# Nanobody replacements against a GAF domain-containing protein from Oscillatoriales

Target sequence: MSGDRLQTIVNRLTERLKRDVLIEKSLYDIREVVQSDRAVLYYFYRQWQGRVTCEMLSAIELSILGSTGPDECFNDEYAALYEAGRVRAITDIETEPIHQCHRLFLRSLKVRANLVVPILTKKGLWGLLVAHQCSGPRTWLRSDIEFMQQQADNIAMSPTVQDS

Starting nanobody (numbered sequentially, not by an antibody scheme): QVQLVESGGGLVQPGGSLRLSCAASGFTSDDYQYYWVRQAPGKGPEWLSHMALGSSYTKYTDSVKGRFTISRDNAKNTLYLQMNSLKPDDTAVYYCVAENYYSPDNLYWGQGTQVTVSS

Predicted complex (target, then binder):
Amino acid sequence: MSGDRLQTIVNRLTERLKRDVLIEKSLYDIREVVQSDRAVLYYFYRQWQGRVTCEMLSAIELSILGSTGPDECFNDEYAALYEAGRVRAITDIETEPIHQCHRLFLRSLKVRANLVVPILTKKGLWGLLVAHQCSGPRTWLRSDIEFMQQQADNIAMSPTVQDS
Amino acid sequence: QVQLVESGGGLVQPGGSLRLSCAASGFTSDDYQYYWVRQAPGKGPEWLSHMALGSSYTKYTDSVKGRFTISRDNAKNTLYLQMNSLKPDDTAVYYCVAENYYSPDNLYWGQGTQVTVSS
């Protein structure tokens, strides 16, 4: 697929996702319930290339809308874990024993704590639902994890996600 | 040190059942998520199921959905895979895998248990 055509498709989907009321509500509810600095929808437009398509923030200067990834460590085996249901709940990227490529990537986005759950559809790993704490380390509660998983399930059922 | 030991594999006829066990030691089960993974001869690993925080979230691949059930006994720190309606294509080495939610880049694998489905 040519770069121009791919970019057009991704841009159209991004605009539809921004207008999806279920996605907007889910990100808002994550910020209210989990109280993270960011709630972010990360869409895989190509195997394993993704983009931040929607966000809710505690402050506008934290915006990472349109940022691409994933980091250099993301491969087929890593993706298979998310396809299986993997959750990551990193309390502090500076102290937890995570791969250096992950740490450098998260650091470049000003992340200190990172909670990631997969968005799974019949077609597989559609994307990632992510909460960031940027202001400092953050212990993620079991209730935070369960809430994020529920929101990811809700997002997976939206017509916009189902049709993409 | 985290250790996982699988058991319960064996030879079974098509249509039969087996229950695999995965005994875990060296950690608390509340901080971990668990997977069952199988590897058939000449194929890559297939991640079959996932269990998160207690049993409130489980996930299965399409190839085993409705036939396999993951469960956990927290008192015994043991994970189970109940396998029903077994088919020759289910022949593989089955592994349980543990991953800490909070320190995720360290996967702990068991040694595996062989399941053979043939008439």
């Amino acid at each position: 697929m040519s770069g121009d055509r791919l970019q057009t498709i991704v841009n159209r989907l991004t605009e539809r996702l921004k207008r999806d009321v279920l996605i907007e509500k889910s990100l808002y509810d994550i910020r209210e319930v989990v109280q993270s600095d960011r709630a972010v929808l990360y869409y895989f437009y190509r195997q394993w290339q993704g983009r931040v398509t929607c966000e809710m923030l505690s402050a506008i200067e934290l915006s990472i809308l349109g940022s691409t990834g994933p980091d250099e460590c993301f491969n087929d085996e890593y993706a298979a874990l998310y396809e299986a249901g993997r959750v990551r709940a990193i309390t502090d990227i500076e102290t937890e024993p995570i791969h250096q490529c992950h740490r450098l990537f998260l650091r470049s986005l000003k992340v200190r704590a990172n909670l990631v759950v997969p968005i799974l559809t019949k077609k597989g790993l559609w994307g990632l639902l992510v909460a960031h704490q940027c202001s400092g380390p953050r212990t993620w509660l079991r209730s935070d994890i369960e809430f994020m998983q529920q929101q990811a399930d809700n997002i997976a059922m939206s017509p916009t996600v189902q049709d993409s | 040190q985290v250790q996982l030991v699988e058991s319960g594999g064996g030879l079974v006829q098509p249509g039969g059942s087996l229950r695999l066990s995965c005994a875990a030691s060296g950690f608390t089960s509340d901080d971990y998520q668990y997977y069952w993974v199988r590897q058939a001869p000449g194929k890559g690993p297939e991640w079959l199921s996932h269990m998160a925080l207690g049993s409130s979230y489980t996930k299965y691949t399409d190839s085993v959905k409705g036939r396999f059930t993951i469960s956990r006994d927290n008192a015994k720190n043991t994970l189970y895979l109940q396998m029903n309606s077994l088919k020759p294509d289910d022949t593989a080495v089955y592994y349980c895998v543990a991953e800490n939610y909070y320190s995720p880049d360290n996967l702990y694998w068991g040694q595996g248990t062989q399941v053979t489905v043939s008439s």

All structures and outcomes here were computed, with each effect inferred from a predicted interface rather than measured.

## Round 1: p.Tyr101Leu

The replacement p.Tyr101Leu, in CDR3, was predicted to stabilize the complex. The tyrosine had rested against the target's Val87 and Ile145, with a backbone-to-backbone hydrogen bond to Ala89. Leucine kept Val87 and the hydrogen bond but let go of Ile145, while the binder's Ser55 and Tyr57 picked up contacts with target Glu146 and Gln150, respectively. A smaller hydrophobic side chain may have let the nanobody settle more comfortably. Leu101 entered the baseline.

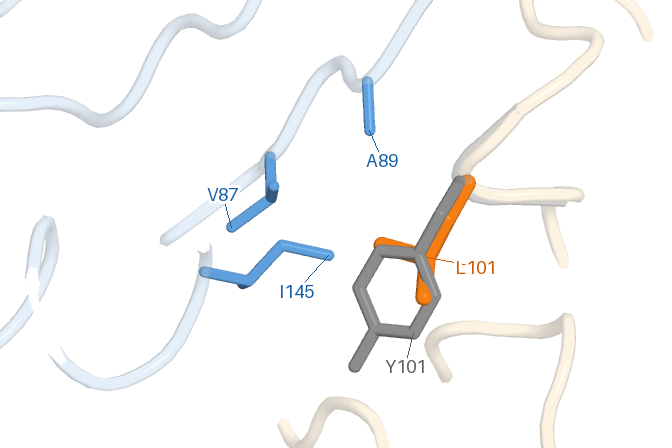
The p.Tyr101Leu replacement near target Val87, Ala89 and Ile145, with the old side chain in gray, the new one in orange and target residues in blue. Each close-up shows one of several predicted models, with close polar atoms joined by dashes; the discussion ignores those that don't recur across predictions.

## Round 2: p.Tyr35Pro and p.Leu53Met

Together, p.Tyr35Pro in CDR1 and p.Leu53Met in CDR2 were predicted to destabilize the complex severely. Tyr35 had covered the target's helical Leu81 and Ala84, whereas proline made no lasting contact. Met53 retained a backbone hydrogen bond to target Arg142 but lost leucine's packing against Arg142 and Ile145.

Elsewhere, binder His50 gained contacts with target Ala84 and Arg86, but binder Tyr102 left Ile145 and Asp105 lost its salt bridge to Arg86. Exchanging a broad ring for backbone-constraining proline was a plausible cause, although neither replacement was tested alone. Both were discarded.

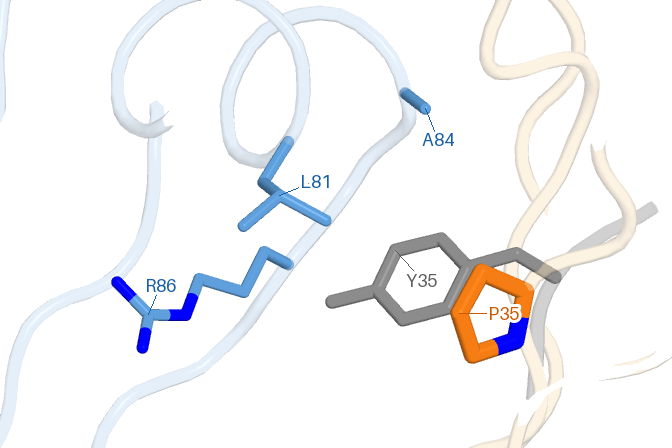
The p.Tyr35Pro replacement with target Leu81, Ala84 and Arg86.

## Round 3: p.Thr58Ile

With p.Thr58Ile, the predicted stability of the complex was essentially unchanged. Neither side chain at this CDR2 position engaged the target consistently, so the added hydrophobic surface apparently had nothing to cover. Binder Ser55 lost its contact with target Glu146 at no evident cost, and the baseline kept threonine.

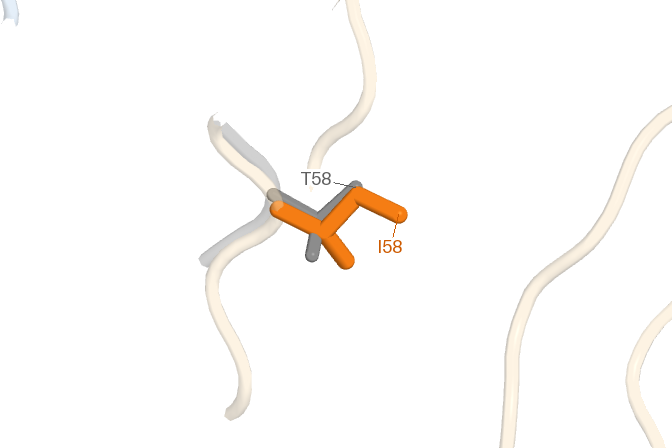
The p.Thr58Ile replacement, with no target residue close enough to be drawn.

## Round 4: p.Asp30Phe and p.Tyr35Thr

The CDR1 pair p.Asp30Phe and p.Tyr35Thr was predicted to destabilize the complex strongly. Phe30 leaned against target Arg142, which the aspartate had only grazed, and framework Trp47 gained a contact with target Ala80. Thr35, however, lost target Leu81 and scarcely reached Ala84.

The individual effects could not be separated. Still, this was another large setback involving Tyr35, suggesting that a short side chain could not cover that hydrophobic patch. The pair was dropped.

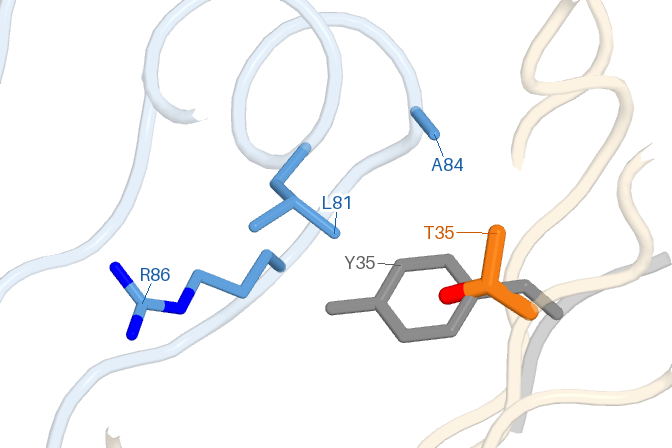
The p.Tyr35Thr replacement beside target Leu81, Ala84 and Arg86.

## Round 5: p.Gln33Trp

On its own, p.Gln33Trp was predicted to destabilize the complex sharply. This CDR1 glutamine had nestled against the target's loop residues Arg86 and Val87 and hydrogen-bonded to the Val87 backbone. With tryptophan, the nanobody could not be placed reliably, so no new contacts could be interpreted. A rigid indole probably could not reproduce the fit of a slender, flexible amide. Gln33 stayed.

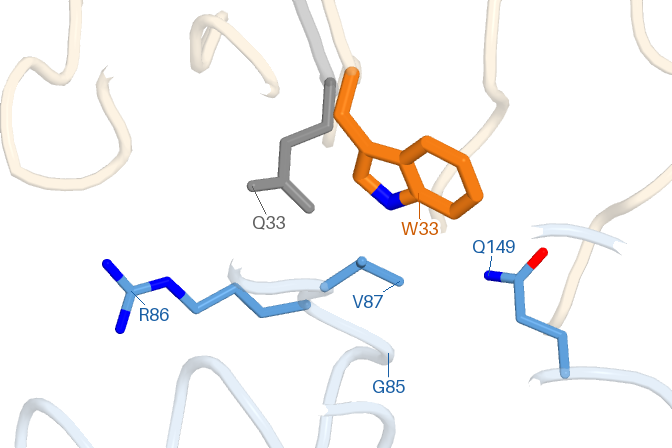
The p.Gln33Trp replacement with target Gly85, Arg86, Val87 and Gln149.

## Round 6: p.Ser103Ala

The CDR3 replacement p.Ser103Ala was predicted to leave stability about where it was. Serine had touched target Pro97, while alanine merely brushed Glu96, and the neighboring binder Pro104 lost contact with target Ile90. The serine hydroxyl therefore seemed dispensable, but removing it offered no advantage and the baseline stood.

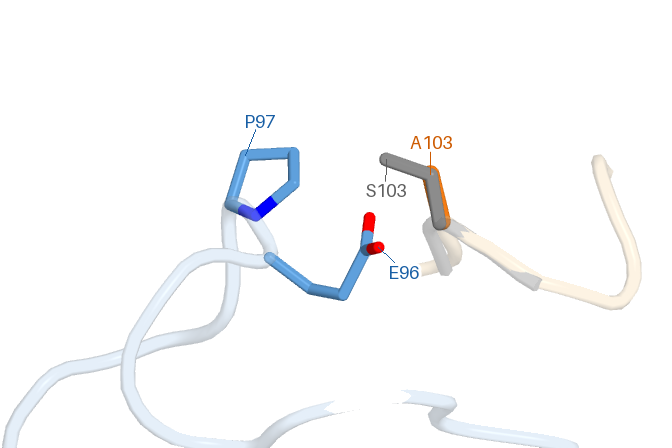
The p.Ser103Ala replacement next to target Glu96 and Pro97.

## Round 7: p.Gln33Arg

Introducing p.Gln33Arg was predicted to destabilize the complex substantially. Glutamine's contacts with target Arg86 and Val87 gave way to an uncertain binding arrangement. Arginine is flexible and donates hydrogen bonds, but it is longer and would bring positive charge near target Arg86. Since neutral tryptophan had also fared badly, excess size or loss of the amide's geometry was a more general explanation than repulsion. The replacement was rejected.

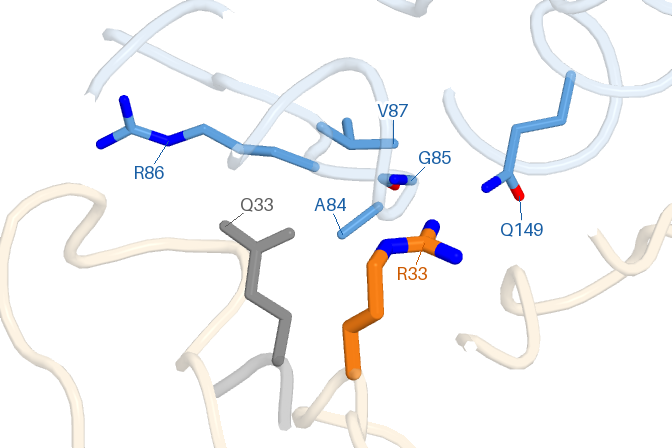
The p.Gln33Arg replacement among target Ala84, Gly85, Arg86, Val87 and Gln149.

## Round 8: p.Tyr35Arg and p.Tyr57Asp

Combining p.Tyr35Arg with p.Tyr57Asp was predicted to destabilize the complex heavily. Tyr35 had lain against target Leu81 and Ala84, and Tyr57 in CDR2 against Gln149 and Gln150. The variant had no dependable placement on the target.

Arginine would put a charge on a hydrophobic patch, and aspartate would put an acid near target Asp153. Either might have contributed, though the result extended the pattern of large losses whenever Tyr35 was replaced. Both tyrosines remained in the baseline.

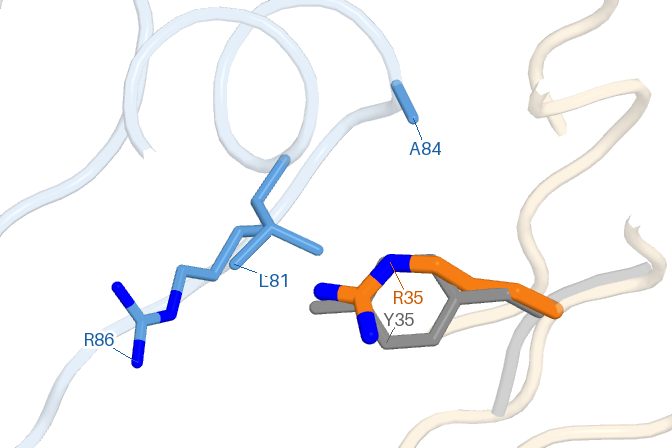
The p.Tyr35Arg replacement alongside target Leu81, Ala84 and Arg86.

## Round 9: p.Leu53Ile

No appreciable change in stability was predicted for p.Leu53Ile. Isoleucine still sat against target Arg142 but lacked leucine's backbone hydrogen bond to that residue and its contact with Ile145. Those interactions apparently contributed little, hinting that position 53 was permissive. Leucine was retained at this stage.

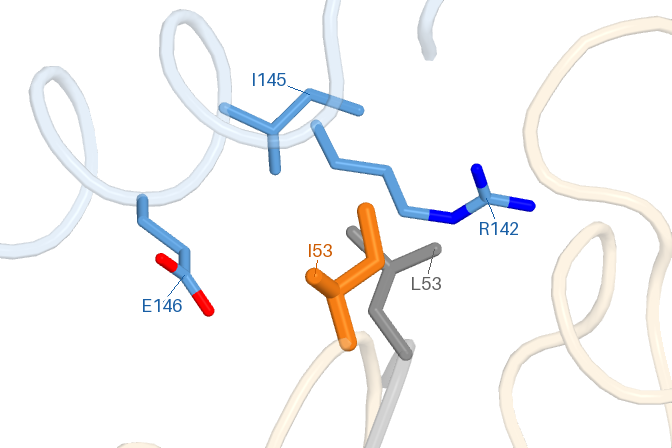
The p.Leu53Ile replacement near target Arg142, Ile145 and Glu146.

## Round 10: p.Tyr57Glu

The complex was predicted to be about equally stable with p.Tyr57Glu. Glutamate gave up the ring's contacts with target Gln149 and Gln150 and lay close to the similarly charged Asp153. Binder Ser55 also lost target Glu146, and binder Tyr102 lost its hydrogen bond to the target's Trp140 backbone.

These contacts did not explain the neutral outcome, since all looked unfavorable. Tolerance of an acid here did make Arg35 the likelier source of trouble in round 8, although aspartate and glutamate are not equivalent. The baseline did not change.

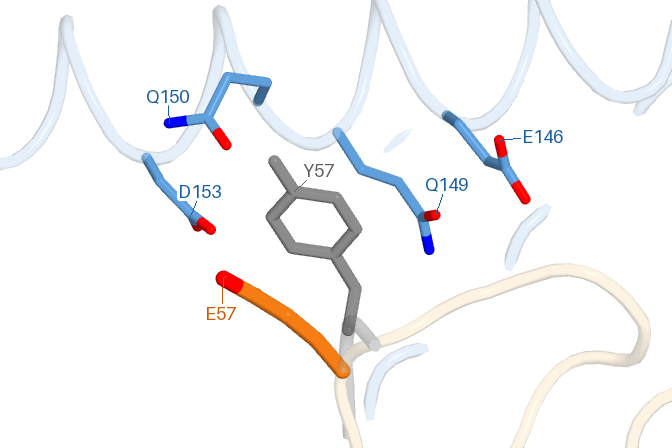
The p.Tyr57Glu replacement with target Glu146, Gln149, Gln150 and Asp153.

## Round 11: p.Leu53Gly and p.Tyr57Arg

Made together, p.Leu53Gly and p.Tyr57Arg were predicted to stabilize the complex. Glycine surrendered leucine's interactions with target Arg142 and Ile145, keeping only a glancing contact with Arg142. Arg57 lost target Gln150 but kept Gln149 and formed a salt bridge with Asp153, which binder Lys59 ceased to make. The Ser55 and Tyr102 interactions lost in round 10 disappeared here too.

Arginine's long stem and charged tip plausibly suited this polar helix face, while glycine may have relaxed CDR2. Neither could be credited alone, especially as glutamate had been tolerated at 57. Both joined Leu101 in the baseline.

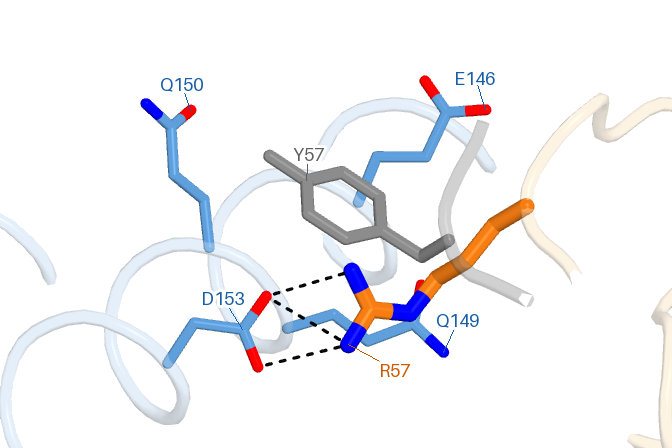
The p.Tyr57Arg replacement facing target Glu146, Gln149, Gln150 and Asp153.

## Round 12: p.Asp105Gly

In CDR3, p.Asp105Gly was predicted to destabilize the complex. The aspartate had formed salt bridges with target Arg86 and Arg88, touched Ile98 and hydrogen-bonded to the His99 backbone. Glycine retained only a faint contact with Arg86, and binder Pro104 also parted from target Ile98. The likely cost was the loss of a carboxylate matched to this basic patch, perhaps compounded by a floppier loop. Asp105 was kept.

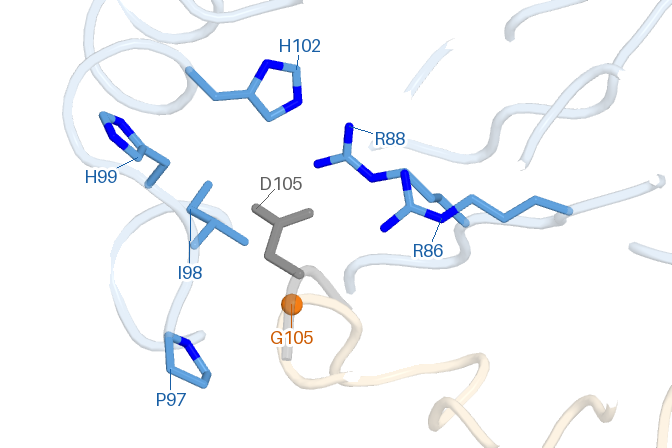
The p.Asp105Gly replacement with target Arg86, Arg88, Pro97, Ile98, His99 and His102.

## Round 13: p.Gln33Tyr

For p.Gln33Tyr, the prediction was a markedly destabilized complex. In this baseline, glutamine still contacted target Arg86 and hydrogen-bonded to the Val87 backbone, whereas the tyrosine variant yielded no trustworthy binding geometry. Tryptophan, arginine and tyrosine can all donate hydrogen bonds, but all are larger than glutamine. The site seemed to require a polar group at the right reach with little extra bulk, and Gln33 remained.

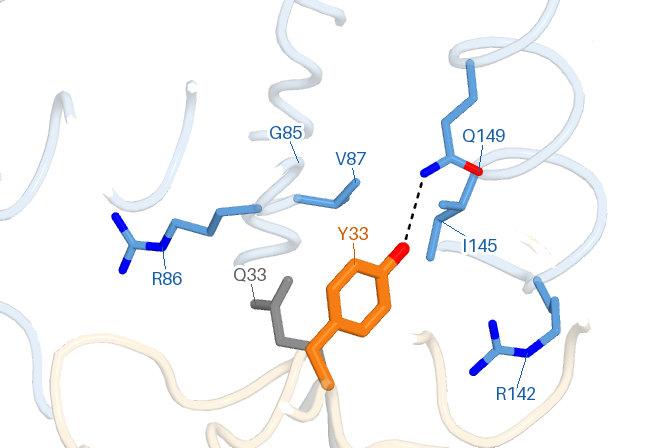
The p.Gln33Tyr replacement near target Gly85, Arg86, Val87, Arg142, Ile145 and Gln149.

## Round 14: p.Ala52Ile

The CDR2 replacement p.Ala52Ile was predicted to stabilize the complex. Alanine had made no persistent target contact, but isoleucine reached target Val87, which binder Leu101 also touched. The branched side chain probably filled spare room and buried more hydrophobic surface. Unlike the isoleucine tried at 58, this one had a nonpolar partner within reach. Ile52 was carried into the baseline.

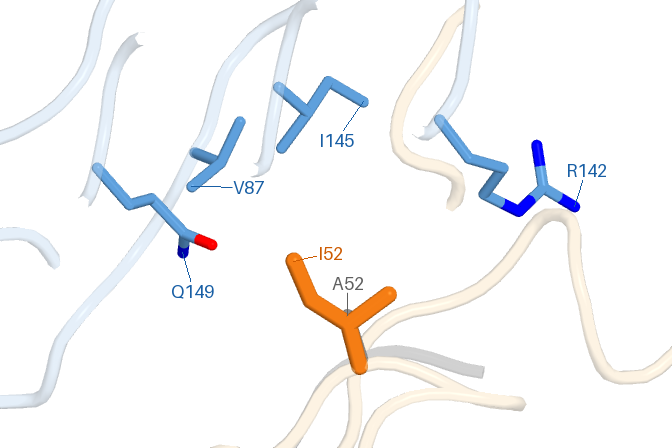
The p.Ala52Ile replacement with target Val87, Arg142, Ile145 and Gln149.

## Round 15: p.Leu101Arg and p.Tyr102Phe

Pairing p.Leu101Arg with p.Tyr102Phe was predicted to destabilize the complex. Arg101 preserved the contact with target Val87 and the backbone hydrogen bond to Ala89, but brought its charge close to target Arg142. Phe102 lay against target Ala89 and Ile145 just as tyrosine had, while binder Pro104 lost target Ile98.

Repulsion at 101 was the more apparent explanation, though a contribution from the missing hydroxyl at 102 could not be excluded. Neither replacement was adopted.

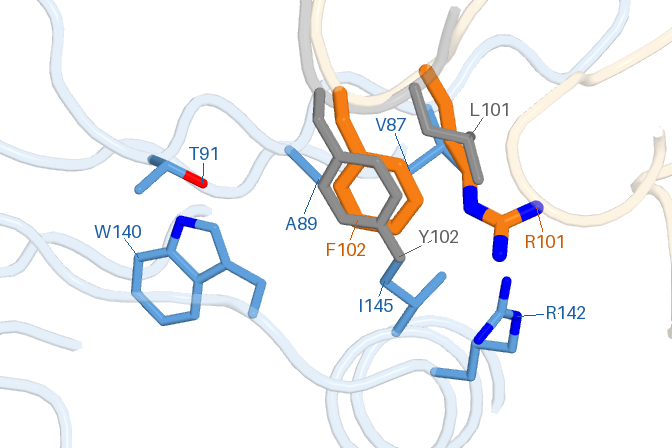
The p.Leu101Arg and p.Tyr102Phe replacements with target Val87, Ala89, Thr91, Trp140, Arg142 and Ile145.

## Round 16: p.Pro104Ala

The replacement p.Pro104Ala was predicted to be roughly neutral for stability. Proline had contacted target Arg88, Ile90 and Ile98. Alanine kept only Arg88 of these but added a backbone hydrogen bond to Arg86, while binder Ser103 lost its hydrogen bond to target Glu96. The gains and losses may have balanced, and proline stayed.

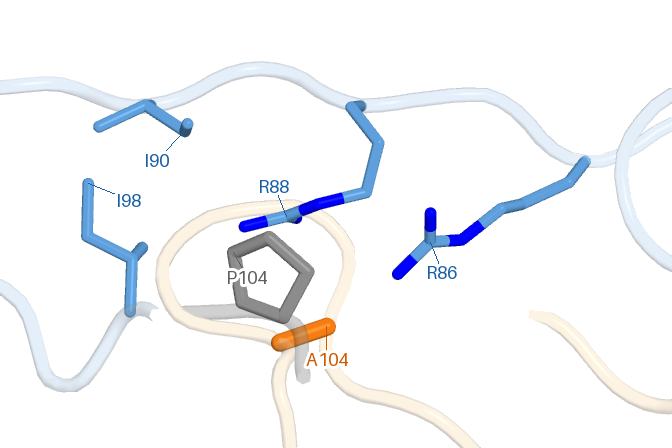
The p.Pro104Ala replacement beside target Arg86, Arg88, Ile90 and Ile98.

## The final design

The best design was the baseline from round 14, carrying p.Ala52Ile, p.Leu53Gly, p.Tyr57Arg and p.Tyr101Leu. It was predicted to form a far more stable complex than the starting nanobody, with a confidently modelled interface.

Final sequence: QVQLVESGGGLVQPGGSLRLSCAASGFTSDDYQYYWVRQAPGKGPEWLSHMIGGSSRTKYTDSVKGRFTISRDNAKNTLYLQMNSLKPDDTAVYYCVAENLYSPDNLYWGQGTQVTVSS

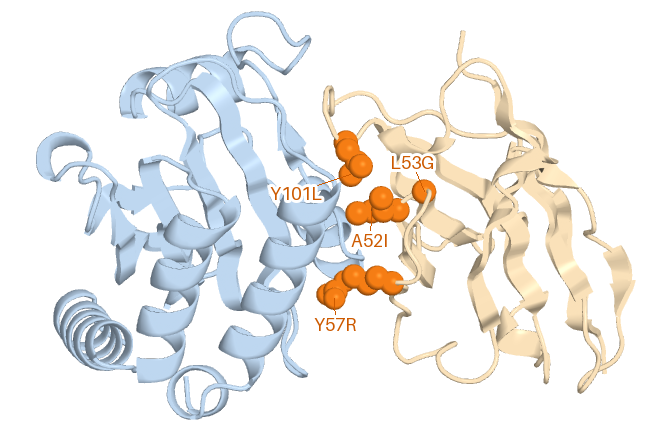
The whole final complex, with the target in pale blue, the binder in pale orange and side chains that differ from the start as orange spheres.

## What the predictions favored for this target

The modelled interface centered on the target's Leu81 to Ala89 stretch. The predictions favored glutamine at binder position 33, where its amide reached the target's Val87 backbone, and aliphatic residues at 52 and 101 against the Val87 side chain. They also favored keeping Tyr35 over target Leu81 and Ala84, although it was only ever replaced in pairs. Binder Trp47, His50 and Glu99 contacted this stretch too, but went untested.

Around that center, the predictions favored an acid at binder position 105 for target Arg86 and Arg88, and Arg57 facing target Asp153, in combination with Gly53. An aromatic ring at 102 covered target Ala89 and Ile145. Binder positions 58, 103 and 104 tolerated the replacements tried without benefiting.

The changes to avoid, on these predictions, were larger side chains at 33, loss of the ring at 35, removal of the carboxylate at 105 and, more tentatively, a positive charge at 101 beside target Arg142.